User: The target is an NmrA-like protein from Macrophomina phaseolina.

Target sequence: MDIQQTVAEAAIAAGVKRFIPSEFSADTASPEVLELIPFLSSKRQLIEFLRSKENTGMTWTAVPTSAFLDWGLGTGFMGFNLKSREVTLWDDGEAFFSANTRAIIGKALVAILSDKNLEKTKNQYVYLGSYTTSQKQILSICEKVTSSKWKIVERVDASERMKKVHEEMKNNDFSSALDLLCVATYGKEKEFCKWENAWNEKLGLAEQSLEEDIAAAFKGA

The starting minibinder, 67 residues long: MKLTLDEIVEFIRRVVKERPDAVKHVFVSMDDSSDFSLFYRKDGRHWAIEVSLDDDDPTIIYTPEEI

Structure prediction before any mutation:
Amino acid sequence: MDIQQTVAEAAIAAGVKRFIPSEFSADTASPEVLELIPFLSSKRQLIEFLRSKENTGMTWTAVPTSAFLDWGLGTGFMGFNLKSREVTLWDDGEAFFSANTRAIIGKALVAILSDKNLEKTKNQYVYLGSYTTSQKQILSICEKVTSSKWKIVERVDASERMKKVHEEMKNNDFSSALDLLCVATYGKEKEFCKWENAWNEKLGLAEQSLEEDIAAAFKGA
Amino acid sequence: MKLTLDEIVEFIRRVVKERPDAVKHVFVSMDDSSDFSLFYRKDGRHWAIEVSLDDDDPTIIYTPEEI
Repeated sequence: MDIQQTVAEAAIAAGVKRFIPSEFSADTASPEVLELIPFLSSKRQLIEFLRSKENTGMTWTAVPTSAFLDWGLGTGFMGFNLKSREVTLWDDGEAFFSANTRAIIGKALVAILSDKNLEKTKNQYVYLGSYTTSQKQILSICEKVTSSKWKIVERVDASERMKKVHEEMKNNDFSSALDLLCVATYGKEKEFCKWENAWNEKLGLAEQSLEEDIAAAFKGA
Repeated sequence: MKLTLDEIVEFIRRVVKERPDAVKHVFVSMDDSSDFSLFYRKDGRHWAIEVSLDDDDPTIIYTPEEI
């Protein structure tokens, strides 16, 4: 049994009113995303369990966030090496995706649970997108902030990488499985992580400046 | 060490009991597969208790504070 399902069962038994599962990534409501990224199926199974328990008095809210801008820039997960000023682009780097900082995600959880929003957010996916951007736009801002030209050190064909990783997984090799998140987020084919109906404004979250948040990442570098 | 369902239930119930004026505002948010937050409202503010399940005993990682 998944640890999250165990905690959800304990929360029901204790009389908890809202459960927010560990989503905070790609859209598990999308069958295409689950086909692309099979390890997300356990998150979807938890959502189905929560749906089956809606009559117990505990409701749920799943929060797809796409990329964590600050974490992704700091760790290199978005393809940017802030110290060497190098970038790996997925496809042409022009695919759009939603992104948020960890701080705004925290504020969103408070807003979701507020008296104003509690009823409106129950039993559904609540998408967060502080900005919609691309690797190319982020690269342009990085170059502005550092007053320097950055080097593109690799261009990854997202479709080819997906096929390679899926084949590896068929052979029980999961070492590159996280690349499938990059395919979903940065690949040009379907822009799986570009939200059409983000809740940021409905939740009353302040507008976020992508440029300021990128600049802040260099203070931690 | 993995906690039993009963141990997790008793921990959550203890937190809820200590906050009787905020019972309708006690919520659980998973931070990852083994950590979660208990959210509650007190004195017009939102508070969180972070809990780790990685230890032998589920413990508060830090004291509740306004988010």

Where does it sit?

Expert: Its helix lies against target Ala10, Ala13 and Ala14, its first strand pairs with target Ile20, and its other strands reach target Val110 through Asp115. All structures and effects here come from computational prediction, not measurement.

User: Is the binder mutant with Val26→Ala and Met30→Ile predicted to bind more strongly?

Expert: No, it is predicted to bind more weakly. Originally, Val26 grazes target Val16, and Met30 grazes target Ser22 and Phe24. The mutant cannot be placed reliably, so contacts don't explain the loss.

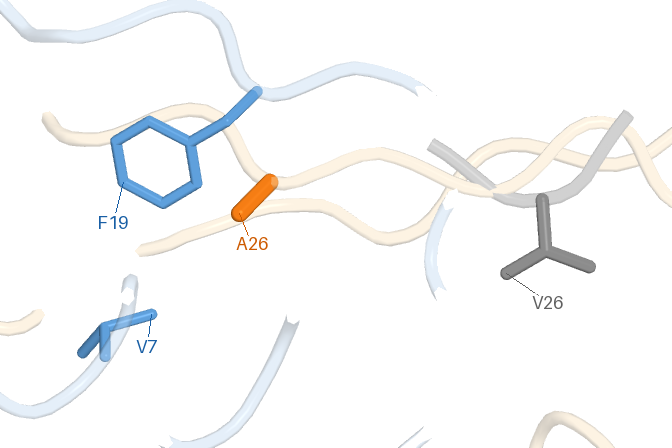
Val26→Ala overlaid on the earlier pose near target Val7 and Phe19, with the old side chain gray, the new orange and target residues blue. Dashes in these pictures mark polar contacts in a single prediction; only those that persist from model to model count as bonds in the text.

User: If the binder carried Val28→Ala and Ser29→Asn, would binding get stronger?

Expert: No, it is expected to weaken instead. In the first strand, Val28 rests on target Phe19 and pairs backbones with Ile20, while Ser29 has no stable contact. Alanine may support that pairing less well, but the mutant's placement is uncertain.

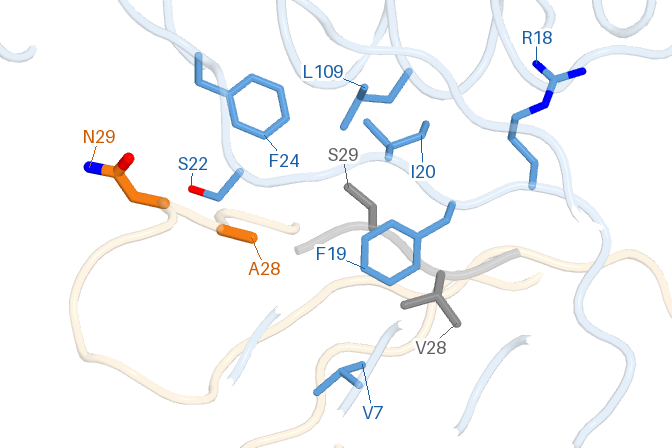
Val28→Ala and Ser29→Asn overlaid on the earlier pose near target Phe19, Ile20 and Ser22.

User: Say whether Leu5→Ser with Arg41→Lys raises binding.

Expert: It doesn't; predicted binding is flat. Helix residue Leu5 covers target Thr6, Glu9 and Ala10, whereas serine only brushes Thr6, and neighboring contacts rearrange. Lys41 keeps the second strand's salt bridge to target Asp115, as its positive charge allows.

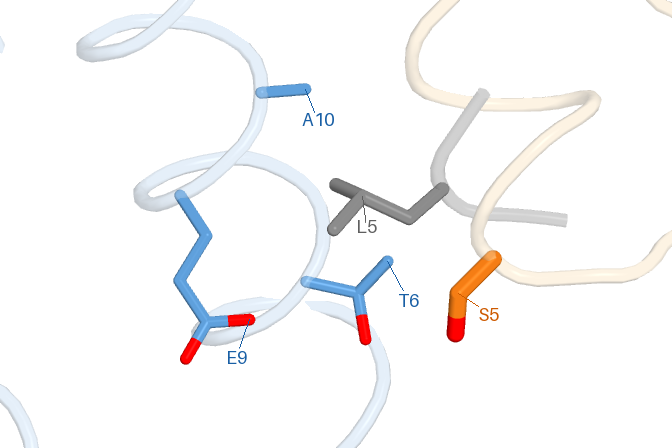
Leu5→Ser beside target Thr6, Glu9 and Ala10.

User: Phe27→Ala with Phe39→Tyr: keep or toss, binding-wise?

Expert: Keep; predicted binding improves, and this becomes the working design. Phe27 has no lasting contact, but Ala27 fits against target Arg18 and Leu113. Position 39 meets target Leu113 with either ring. A smaller residue may let the first strand settle closer, though neither mutation is tested alone.

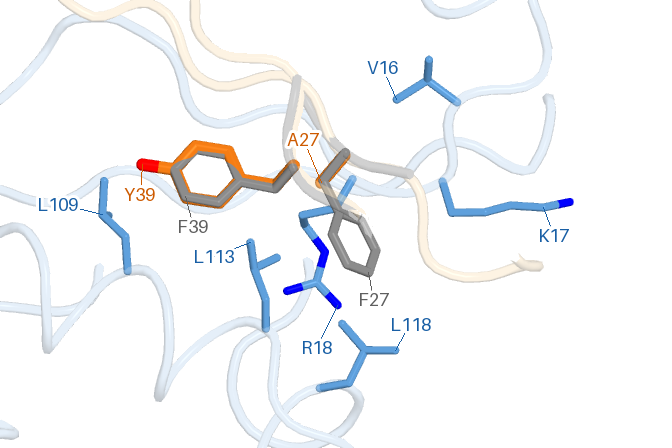
Phe27→Ala and Phe39→Tyr near target Arg18, Leu109 and Leu113.

User: Is the mutant with Val9→Leu and Met30→Trp predicted to bind more strongly?

Expert: No, the prediction is weaker binding. In the working design, loop residue Met30 nestles among target Gln4, Val7, Phe19, Pro21 and Ser22 and pairs backbones with Ile20. Tryptophan lies against target Phe24 and Phe68 instead, perhaps too bulky for that niche. Leu9 retains valine's contacts with target Ala10 and Ala13.

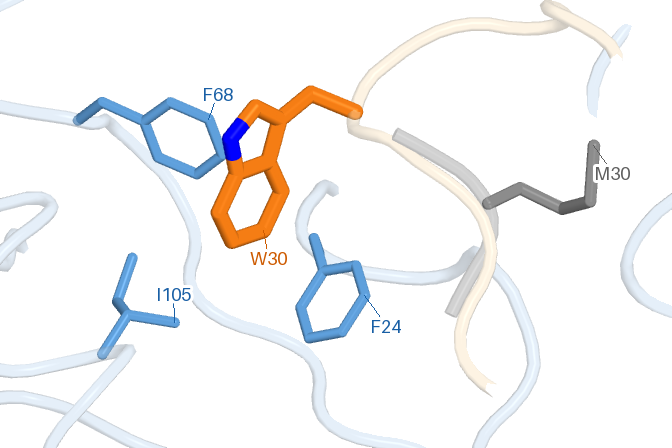
Met30→Trp near target Phe24, Phe68 and Ile105, with the old binder overlaid on the new pose.

User: With Val26→Tyr, Met30→Tyr and Phe36→Tyr, would binding get stronger?

Expert: No, it is expected to weaken greatly. These mutations alter Met30 in its niche, Val26 where its backbone bonds to target Lys17, and Phe36 on target Val7. Crowding or buried hydroxyls could be responsible, but no dependable pose emerges.

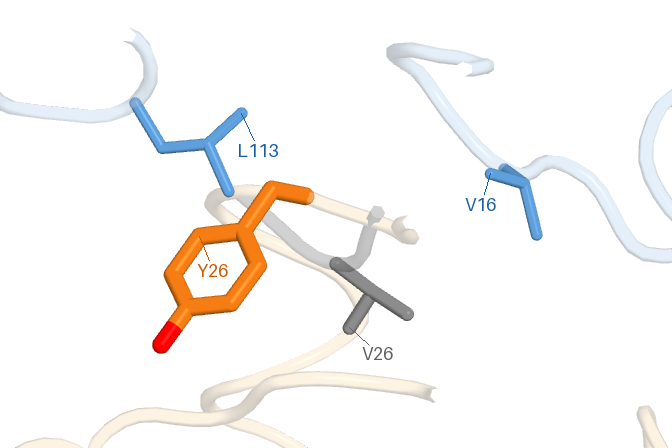
Val26→Tyr overlaid on the earlier pose near target Val16 and Leu113.

User: Say whether Val9→Thr, Ser29→Phe and His46→Phe together raise binding.

Expert: They do in the prediction, and all three join the working design. In the third strand, Phe46 extends histidine's contact with target Val110 to Leu113 and Ser114, plausibly suiting that largely nonpolar patch. Thr9 stays on target Ala10 and Ala13, while Phe29 loses serine's contact with target Ile20. The credit can't be divided.

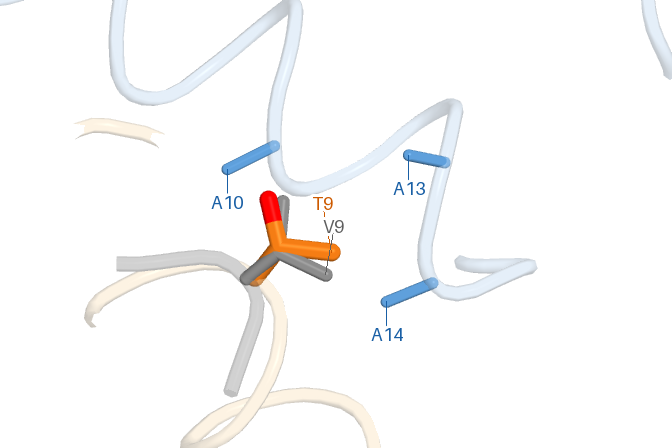
Val9→Thr beside target Ala10, Ala13 and Ala14.

User: Arg13→Gln with Ser34→Phe: keep or toss?

Expert: Toss; computed binding worsens sharply. Like arginine, Gln13 hydrogen-bonds to the backbone of target Ala13 and leans on Ala14. In a loop, Phe34 loses only serine's faint touch on target Ile3. These contacts don't explain so large a drop.

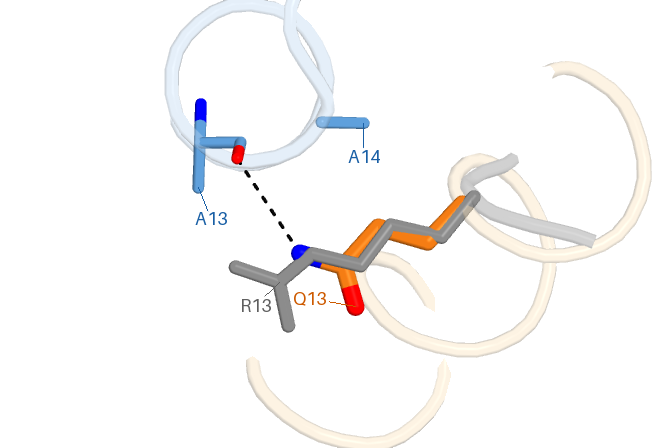
Arg13→Gln beside target Ala13 and Ala14.

User: Is the mutant with Ala27→Tyr and Tyr39→Lys predicted to bind more strongly?

Expert: No, it is predicted to bind far more weakly. Ala27 now only skims target Arg18, and tyrosine reaches target Lys17, Arg18, Leu113 and Leu118. However, Lys39 gives up the ring's packing against target Leu109 and Leu113. Losing that nonpolar cover may matter, or Tyr27 may displace the strand.

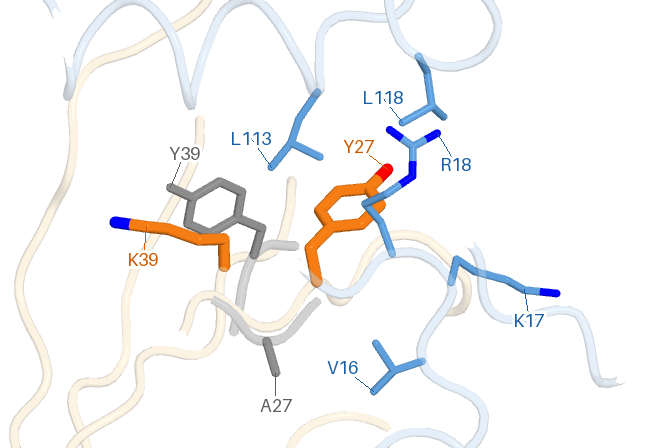
Ala27→Tyr and Tyr39→Lys near target Arg18, Leu113 and Leu118, with the old binder overlaid on the new pose.

User: If the binder carried Val28→Thr and Asp31→Asn, would binding get stronger?

Expert: No, modelled binding weakens. Val28 lightly touches target Ile20, whereas threonine pairs backbones with it and meets target Gln4. Loop residue Asn31 loses aspartate's backbone hydrogen bond to target Ser22, which may outweigh those gains.

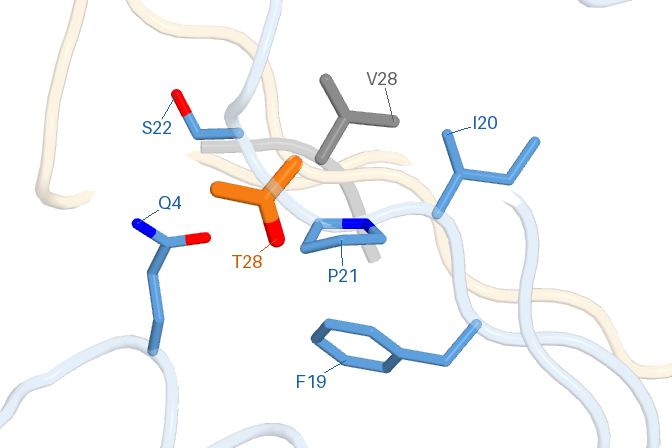
Val28→Thr near target Gln4, Phe19 and Ile20.

User: Say whether Val16→Arg with His25→Trp raises binding.

Expert: It does, by a large predicted margin, and both enter the working design. Val16 scarcely reaches target Ala14, but arginine hydrogen-bonds to the backbones of Ala14 and Gly15, where a helix end typically exposes carbonyls. His25 has no stable contact, while tryptophan lies on target Val16 and pairs backbones with Lys17 and Arg18.

Elsewhere, binder Lys24 gains a salt bridge to target Asp115, binder Ala27 pairs with target Arg18, and binder Phe29 meets target Phe19. Together, the mutations seem to extend the strand pairing.

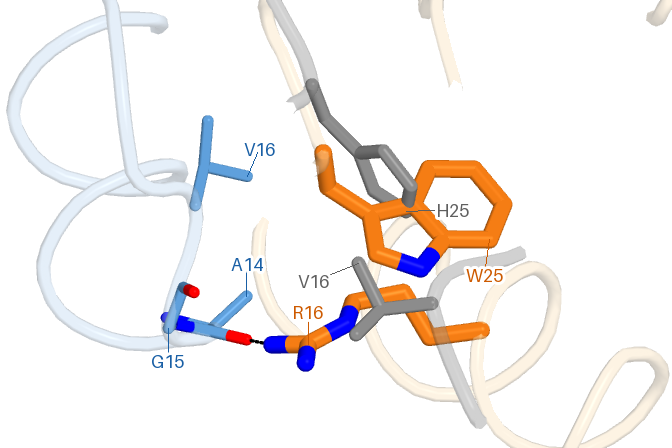
His25→Trp and Val16→Arg beside target Ala14, Gly15 and Val16.

User: Val15→Ile with Ile67→Gln: keep or toss?

Expert: Toss; predicted binding falls steeply. The binder's terminal Ile67 sits against target Val110, which polar glutamine hardly reaches. Helix position 15 has no persistent target contact either way, although it could affect the binder's own packing.

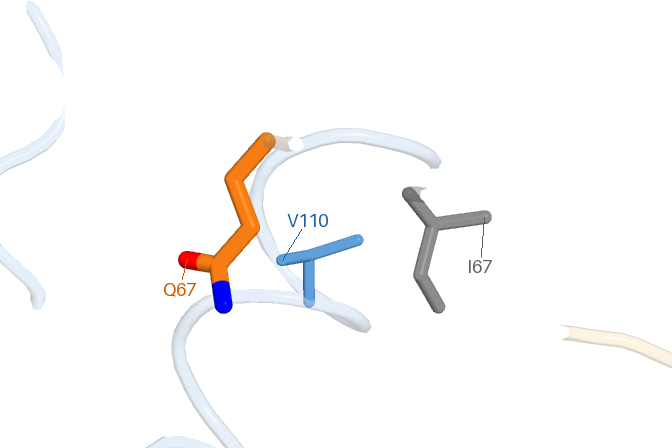
Ile67→Gln near target Val110, with the old binder overlaid on the new pose.

User: Is the mutant with Ser33→Asp and Phe36→His predicted to bind more strongly?

Expert: No, much weaker binding is predicted. Ser33 brushes target Ile3, and Phe36 covers target Val7. Added charge and polarity probably suit these nonpolar residues poorly, but the mutant has no trustworthy pose.

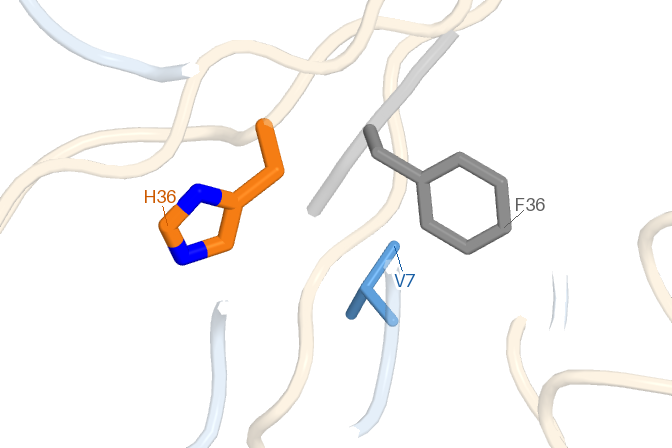
Phe36→His beside target Val7.

User: With Leu5→Phe and Ile8→Phe, would binding get stronger?

Expert: No, it is expected to weaken sharply. Phe5 adds target Ala13 to leucine's contacts with Glu9 and Ala10. Position 8 shifts from target Val7 and Ala10 to Ile3, Thr6 and Val7. Binder Thr9 loses target Ala13, and binder Tyr39 loses target Leu109, suggesting that the rings disturb a close fit.

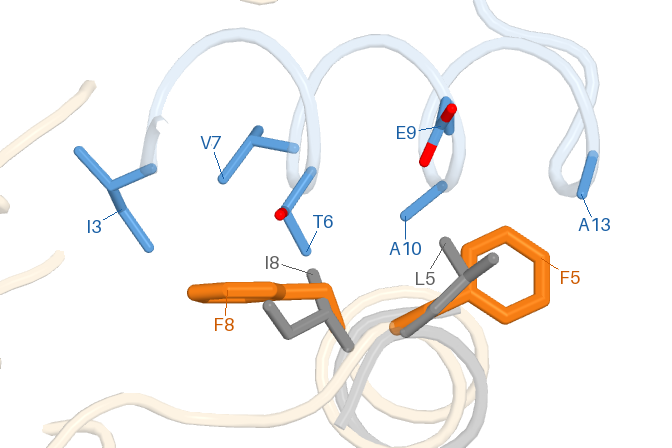
Leu5→Phe and Ile8→Phe near target Ile3, Val7, Ala10 and Ala13.

User: Say whether Val26→Ala with Pro64→Ala raises binding.

Expert: It doesn't; computed binding is flat. Ala26 keeps target Arg18 and Leu113 but loses Ile20, so valine's extra reach seems dispensable. Binder Phe29 also loses a backbone bond to target Ser22, and binder Tyr39 loses target Leu109. Loop position 64 makes no stable contact either way.

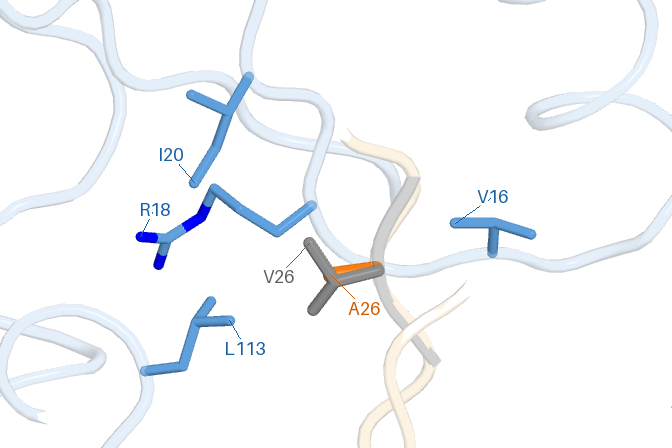
Val26→Ala near target Arg18, Ile20 and Leu113.

User: Lys2→Phe with Leu5→Val: keep or toss?

Expert: Either. Predicted binding is about the same, so the working design stands. Neither residue at position 2 engages the target steadily. Val5 keeps leucine's contacts with target Glu9 and Ala10 and adds Thr6, so a smaller side chain appears sufficient.

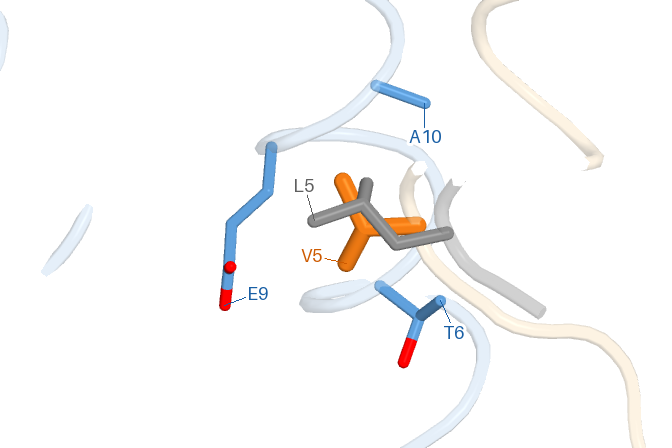
Leu5→Val beside target Thr6, Glu9 and Ala10.

User: Is the mutant with Leu5→Val and Val26→Ala predicted to bind more strongly?

Expert: No, its predicted binding is comparable, and neither mutation is carried forward. Again Val5 adds target Thr6 and Ala26 loses target Ile20, supporting the idea that both positions tolerate trimming.

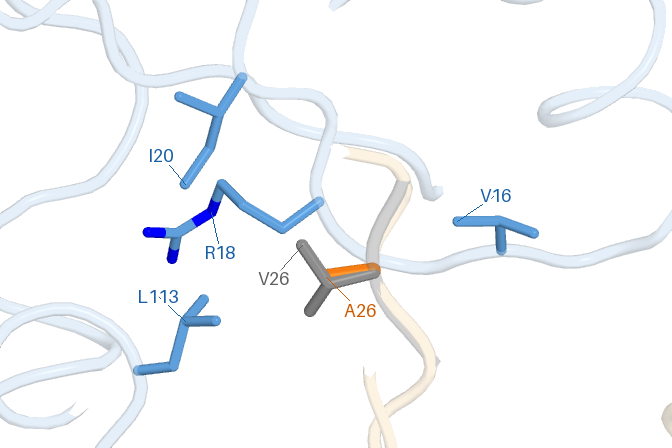
Val26→Ala among target Val16, Arg18, Ile20 and Leu113.

User: Which design is best overall?

Expert: The one carrying Val9→Thr, Val16→Arg, His25→Trp, Phe27→Ala, Ser29→Phe, Phe39→Tyr and His46→Phe. It is predicted to bind far better than the start, with a confidently modelled interface.

Its sequence: MKLTLDEITEFIRRVRKERPDAVKWVAVFMDDSSDFSLYYRKDGRFWAIEVSLDDDDPTIIYTPEEI

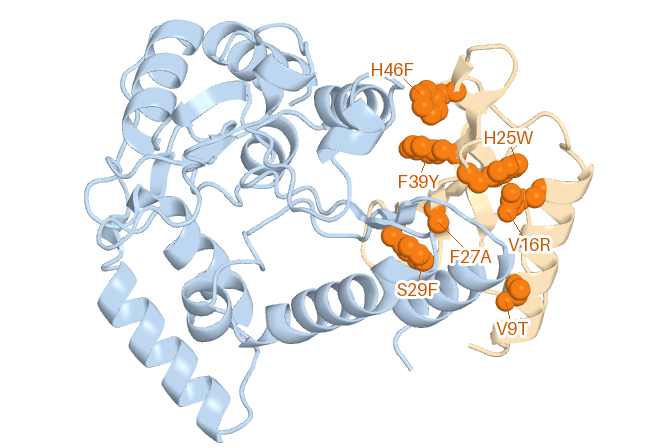
The final complex, with the target pale blue, the binder pale orange and side chains that differ from the start as orange spheres.

User: What does this target want from a binder?

Expert: The predictions favor backbone pairing along target Lys17 through Ser22, supplied by a large Trp25, a small Ala27 and an aromatic Phe29. That ring ends up in the niche by target Val7 and Phe19 that binder Met30 occupies earlier.

On the binder's helix, they favor modest side chains at 5, 8, 9 and 12 against the target's alanines, with arginines at 13 and 16 bonding to its backbone. Binder Phe36 covers target Val7, and binder Tyr39, Phe46 and Ile67 cover the nonpolar patch of target Leu109, Val110 and Leu113. Positive residues at binder 24 and 41 meet target Asp115, while binder Asp32 meets target Lys43.

They disfavor rings at binder 27 or 30, paired rings at 5 and 8, polar replacements at 36 or 67, and lysine at 39. Every mutant combines mutations, so each single-position preference remains an inference.